Ranked variants of a nanobody against holo-[acyl-carrier-protein] synthase

The target was holo-[acyl-carrier-protein] synthase from Bacillales.

Target sequence: MIKGIGLDMIDLERVKQVVEKNPRFIERVLTEKEIKQFEKYEGNRKIEFLAGRFAAKEAYAKANGTGFGKHLSFTDVEILQVEDGRPHVTLPVKSGENVFVSITHTARSAAAQVIIEI

Starting nanobody (VHH), numbered sequentially along the chain rather than by an antibody scheme: QLQLVESGGGLVQAGGSMRLSCAASGFSDIFVMGWHRQAPGKQRELVAKINDMGTEYDDSVKGRFTISRDNTKNTVYLQMNSLKVEDTAVYYCAAREFKDALGWSYWGQGTQVTVSS

All structures and effects on binding described here were predicted by computation, and none was measured.

With F98Y in place in the binder's CDR3 loop, the target was predicted to be engaged less well than by the starting design. The replacement kept the aromatic ring and added a polar hydroxyl. Neither the starting design nor the variant could be placed reliably on the target, so no contact could account for the difference. F98 was kept.

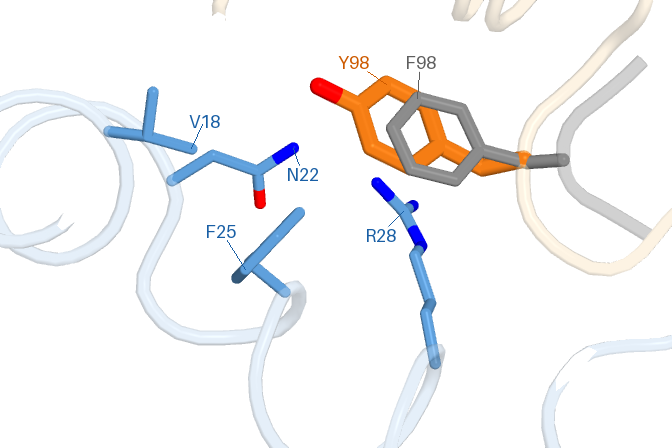
F98Y, with the old side chain in gray, the new one in orange and target residues V18, N22, F25 and R28 in blue. These views use one predicted model apiece and draw its polar contacts as dashes; the text follows the consensus of the predictions, so the two can differ.

Predicted binding after F98A, at the same CDR3 position, was weaker than that of the starting design. Alanine removed the ring and left only a methyl group. The loss of nonpolar surface may have mattered, but the binding geometry was uncertain both before and after the replacement.

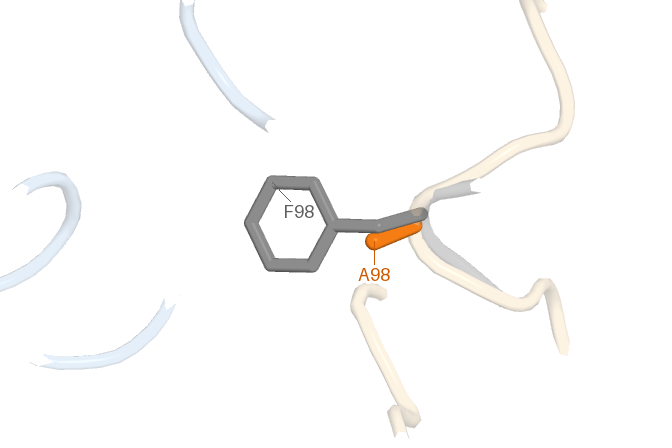
F98A, with the old binder laid onto the new pose and no target residue close enough to be drawn.

The computed effect of A101Y on binding was unfavorable relative to the starting design. This replacement put a large aromatic side chain at a small CDR3 position. With no dependable model of either complex, it was unclear whether the added bulk affected the interface or the loop itself.

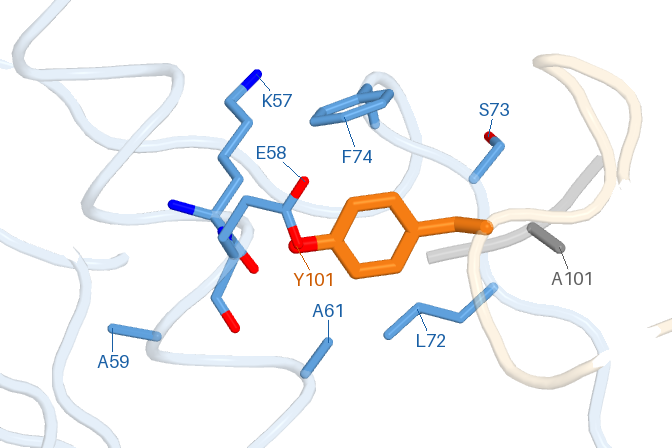
A101Y, with target residues including K57, E58, A61, L72 and F74.

When the binder carried N51I in CDR2, its complex was predicted to form less readily than that of the starting design. A polar amide gave way to a branched hydrocarbon unable to form side-chain hydrogen bonds. The binder's placement remained unresolved and offered no explanation, and N51 was kept.

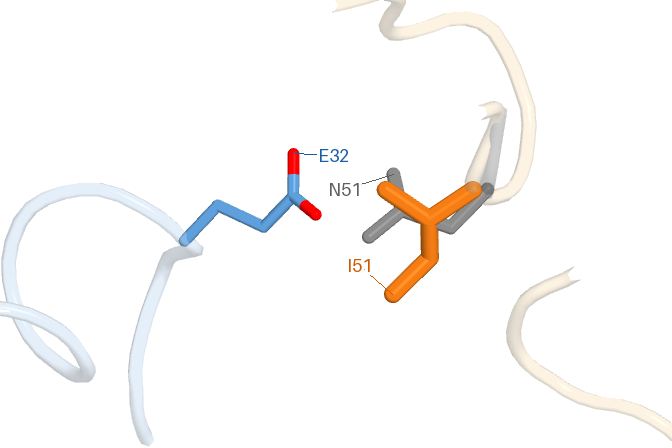
N51I, with the old binder laid onto the new pose and target residue E32 drawn.

The binder with E56L, also in CDR2, was a weaker predicted hit than the starting design. Leucine removed a negative charge and added a hydrophobic side chain of similar size. No trustworthy contacts could be assigned to either residue in this comparison.

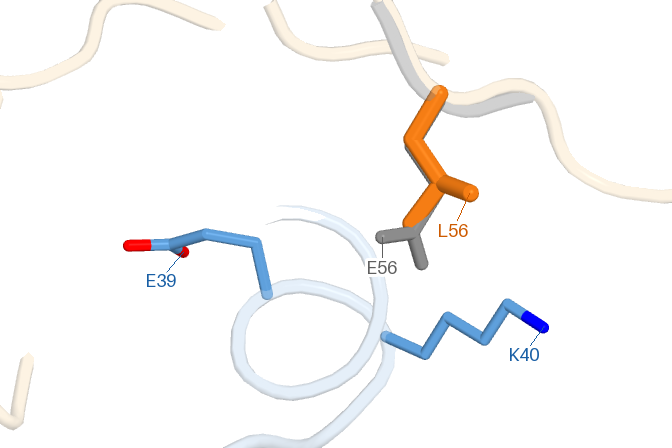
E56L, with the old binder laid onto the new pose and target residues E39 and K40 drawn.

With A101W in CDR3, modelled engagement of the target was poorer than for the starting design. Tryptophan, like tyrosine, greatly enlarged the side chain. The two results suggested little tolerance for aromatic bulk at this position, although neither came with a well-defined complex.

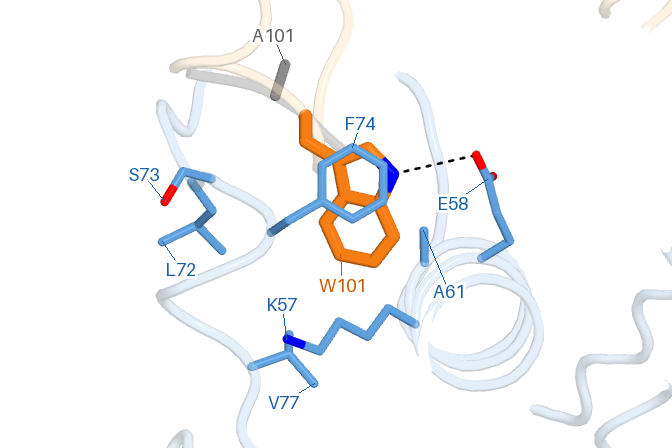
A101W, with target residues including K57, A61, L72, F74 and V77.

Binding after E56R in CDR2 was predicted to be weaker than that of the starting design. The replacement reversed the charge and lengthened the side chain, and the binding mode stayed uncertain. Since leucine had also fared worse than glutamate, the negative charge may have been useful. E56 was retained.

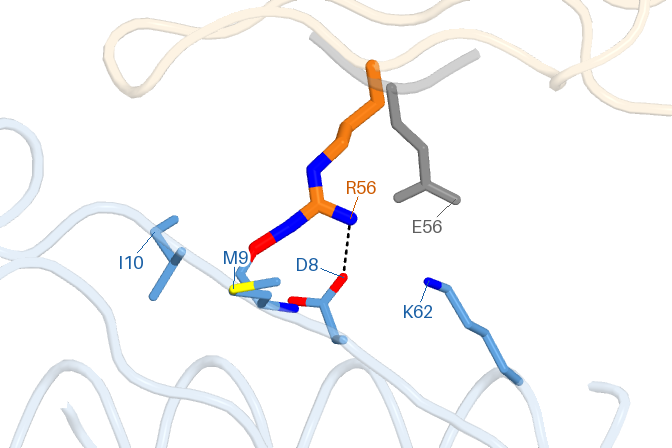
E56R, with target residues D8, M9, I10 and K62.

M53W, in CDR2, had an unfavorable predicted effect on binding compared with the starting design. It exchanged a flexible hydrophobic side chain for a larger, rigid one. Methionine generally adapts to an uneven surface more easily than tryptophan, but the models were too uncertain to show whether that applied here.

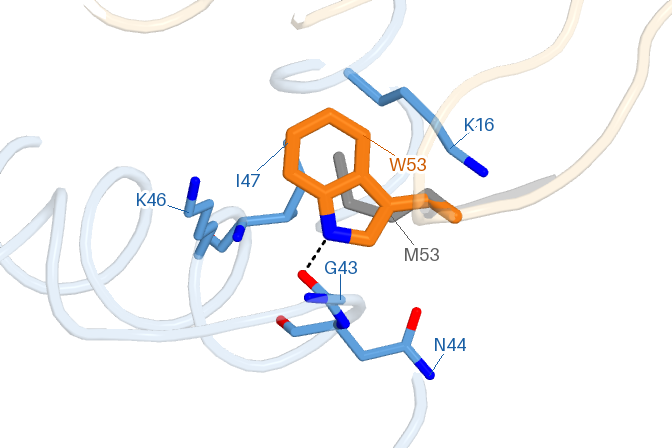
M53W, with the old binder laid onto the new pose and target residues K16, G43, N44, K46 and I47 drawn.

When the binder carried A101I in CDR3, the complex was expected to form less readily than with the starting design. Again, no reliable contacts emerged. An aliphatic side chain had now joined two aromatic ones in ranking below alanine, which pointed to size as the more likely problem.

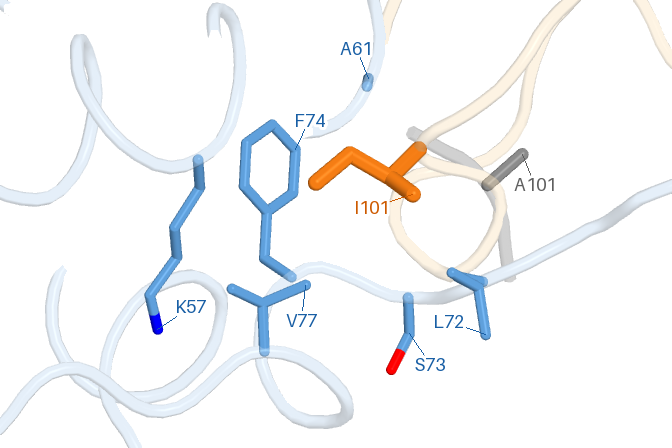
A101I, with target residues K57, A61, L72, S73, F74 and V77.

The binder with F98D in CDR3 was predicted to be a weaker hit than the starting design. A short, charged side chain took the place of the hydrophobic ring, and the position of the binder remained undetermined. Tyrosine, alanine and aspartate had each made this site smaller or more polar, and the starting design was still the best design so far.

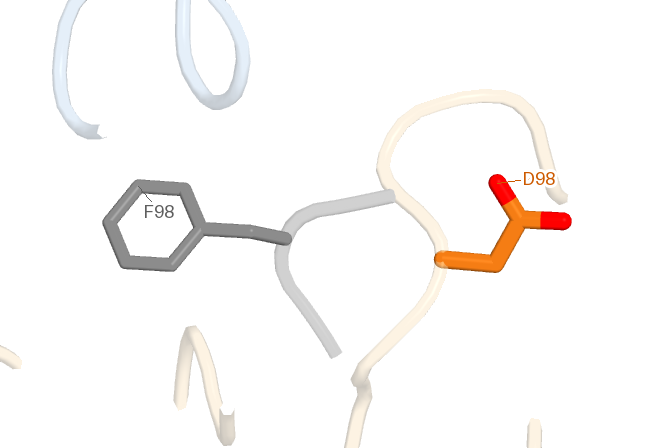
F98D, with the old binder laid onto the new pose and no target residue near enough to be drawn.

With F98W in place in CDR3, the target was predicted to be engaged better than by the starting design. The F98 binder had lacked a reliable placement, whereas W98 rested against target residues F25, R28 and F74. An indole offers a broad, mostly nonpolar face that suits both phenylalanine rings and an arginine side chain. The site therefore appeared to reward a large hydrophobic surface, which alanine and aspartate lacked and the hydroxyl of tyrosine did not extend. F98W was carried forward.

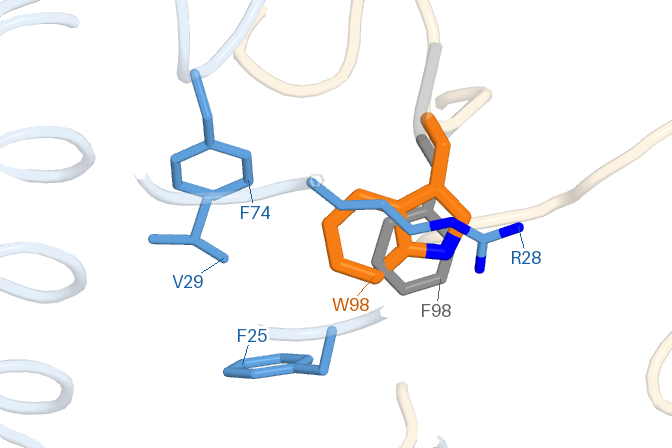
F98W, with target residues F25, R28, V29 and F74.

Predicted binding after D52N in CDR2 was far weaker than that of the best design so far, the F98W variant. Binder D52 had made only glancing contact with target V18, yet with N52 the complex could no longer be modelled reliably. That marginal contact did not explain so large a loss. Because asparagine has nearly the shape of aspartate, the charge or hydrogen bonding of the carboxylate may have mattered, perhaps for the conformation of the loop. D52 was kept.

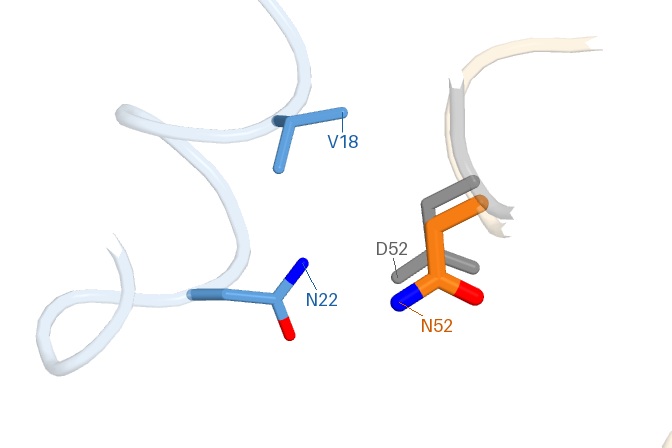
D52N, with the variant laid onto the earlier design's pose and target residues V18 and N22 drawn.

The computed effect of G103T, in CDR3, was strongly favorable for binding relative to the best design so far. Binder G103 had only brushed target T66, G67, K70 and L72. T103 formed hydrogen bonds to the backbone of target K70 and L72 and lay against K70 and H71. Threonine plausibly suited this target loop because it offers a hydroxyl for exposed backbone groups and a methyl for packing, and it may also have stiffened CDR3.

Elsewhere, binder E56 gained a salt bridge with target K62. Binder M53 lost its contact with target F54, and binder W104 lost both its packing and its backbone hydrogen bond with target G67. The gains apparently outweighed these losses, and G103T was carried forward with F98W.

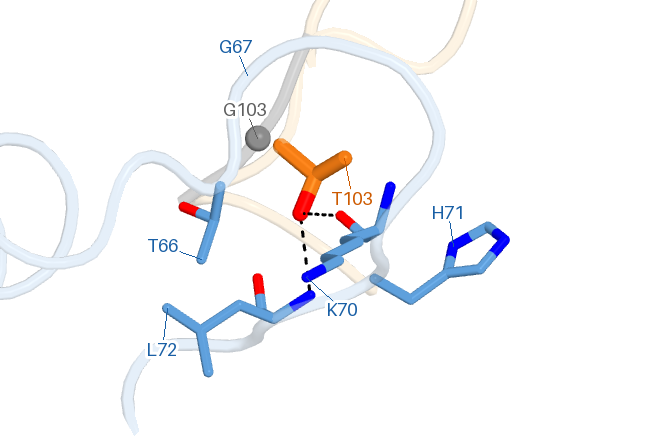
G103T, with target residues T66, G67, K70, H71 and L72.

When E97T was added in CDR3, the complex was predicted to form far less readily than with the best design so far. Neither E97 nor T97 made a persistent contact with the target, but the salt bridge between D29, in the binder's CDR1, and target R28 disappeared. The effect was thus probably indirect, with E97 perhaps helping to hold the binding loops in position. The replacement was not retained.

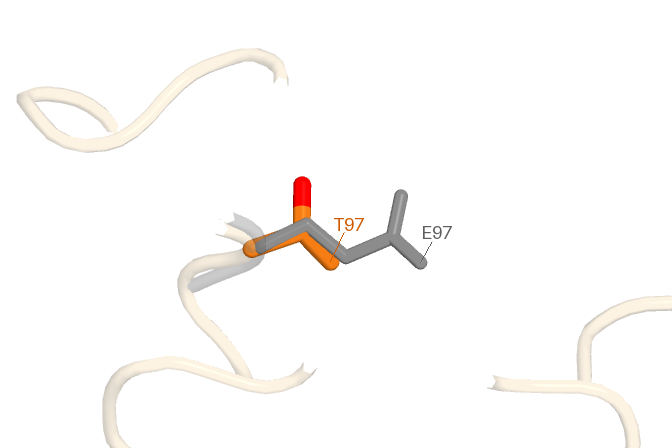
E97T, with the old binder laid onto the new pose and no target residue close enough to be drawn.

The binder with N51S in CDR2 was a stronger predicted hit than the best design so far. Neither asparagine nor serine contacted the target consistently. Nearby, however, binder M53 regained its contact with target F54 and gave up one with target I10. A smaller polar residue may have let CDR2 settle differently. This would fit the poorer result with the hydrophobic isoleucine, although that replacement had been made in the starting design. N51S was carried forward with F98W and G103T.

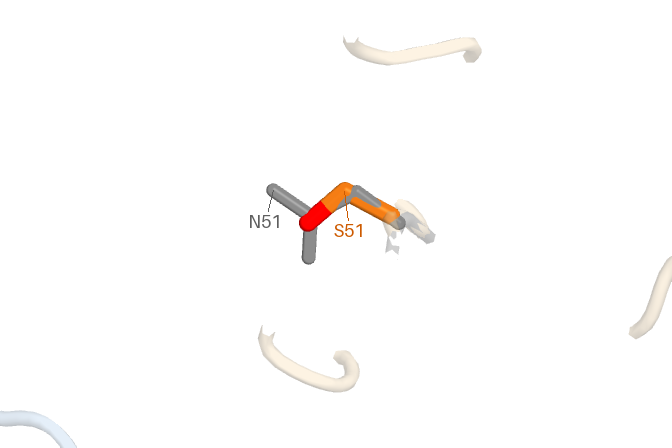
N51S, with no target residue close enough to be drawn.

With W98D in CDR3, the target was predicted to be engaged far less well than by the best design so far. Binder W98 had sat against target F25, R28 and F74, whereas the D98 variant had no dependable binding geometry. Aspartate could in principle pair with the arginine, but it offers little to the two phenylalanines. Together with F98D, this suggested that covering the hydrophobic patch mattered more than matching its charge. W98 was kept.

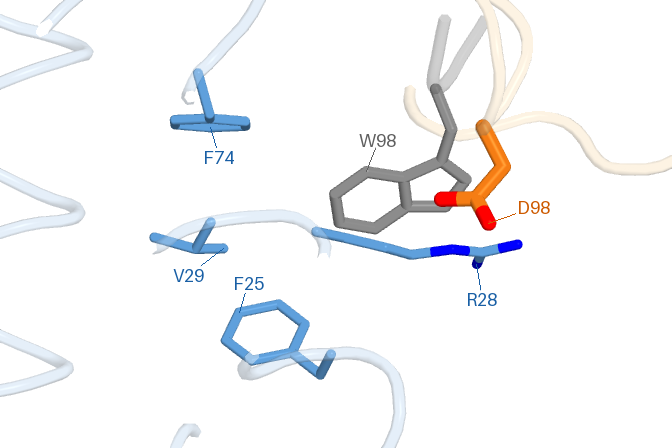
W98D, with the variant laid onto the earlier design's pose and target residues F25, R28, V29 and F74 drawn.

Modelled binding after D100G in CDR3 was weaker than that of the best design so far. Binder D100 had lain against target H71 and formed a hydrogen bond with it, while G100 instead made a backbone hydrogen bond to target S73. The new bond apparently did not make up for the lost histidine contact, and glycine may also have loosened the loop. D100 was kept.

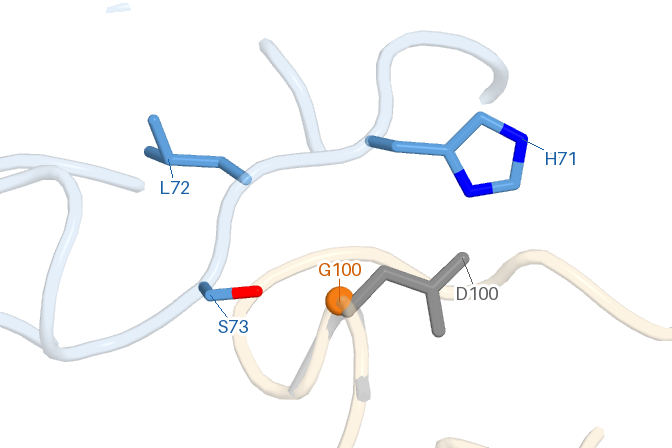
D100G, with target residues H71, L72 and S73.

The best design overall combined N51S, F98W and G103T. Its predicted binding was far better than that of the starting design, and its interface was modelled with confidence.

Final nanobody sequence: QLQLVESGGGLVQAGGSMRLSCAASGFSDIFVMGWHRQAPGKQRELVAKISDMGTEYDDSVKGRFTISRDNTKNTVYLQMNSLKVEDTAVYYCAAREWKDALTWSYWGQGTQVTVSS

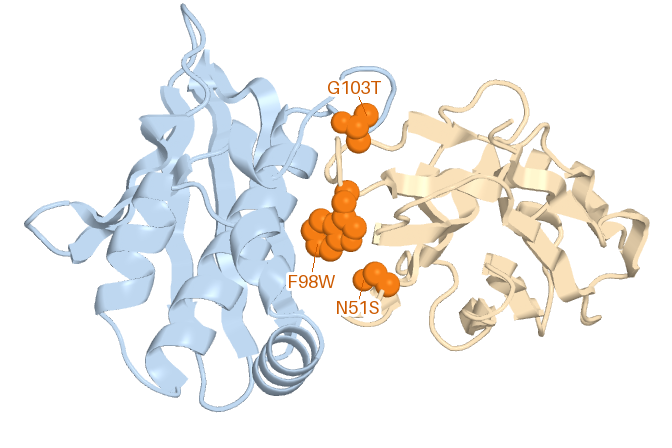
The whole final complex, with the target in pale blue, the binder in pale orange and the side chains changed by N51S, F98W and G103T as orange spheres.

Overall, the predictions favored a binder whose CDR3 both covered the target patch of F25, R28 and F74 and followed the target backbone around K70 and L72. The patch was best served by tryptophan at binder position 98, and the backbone by the short, hydrogen-bonding threonine at 103. Between them, aspartate at 100 engaged target H71, and a small alanine at 101 contacted target F74. Binder A101 and L102 both formed main-chain hydrogen bonds with target L72, and L102 also nestled among target K57, E58, A61 and L72 to F74.

Outside CDR3, the favored design had a small polar residue at binder position 51 and a flexible methionine at 53, which lay against target V15, V18, F25 and F54. The backbone of binder D52 formed a hydrogen bond with target R14. Binder F31 met target F54 and F74, and the binder's framework residue W107 met target F68. Salt bridges joined binder D29 to target R28, binder K49 and R96 to target E58, and binder E56 to target K62, although E56 also lay near the like charge of target D8. Binder D29, F31, K49, R96, L102 and W107 were never varied, so their roles rested on modelled contacts alone.

The predictions disfavored smaller or more polar residues at binder position 98, bulky ones at 101, glycine at 100 or 103, isoleucine at 51 and tryptophan at 53. They also favored keeping the acidic residues at binder positions 52, 56 and 97, even where direct contact with the target was slight or absent.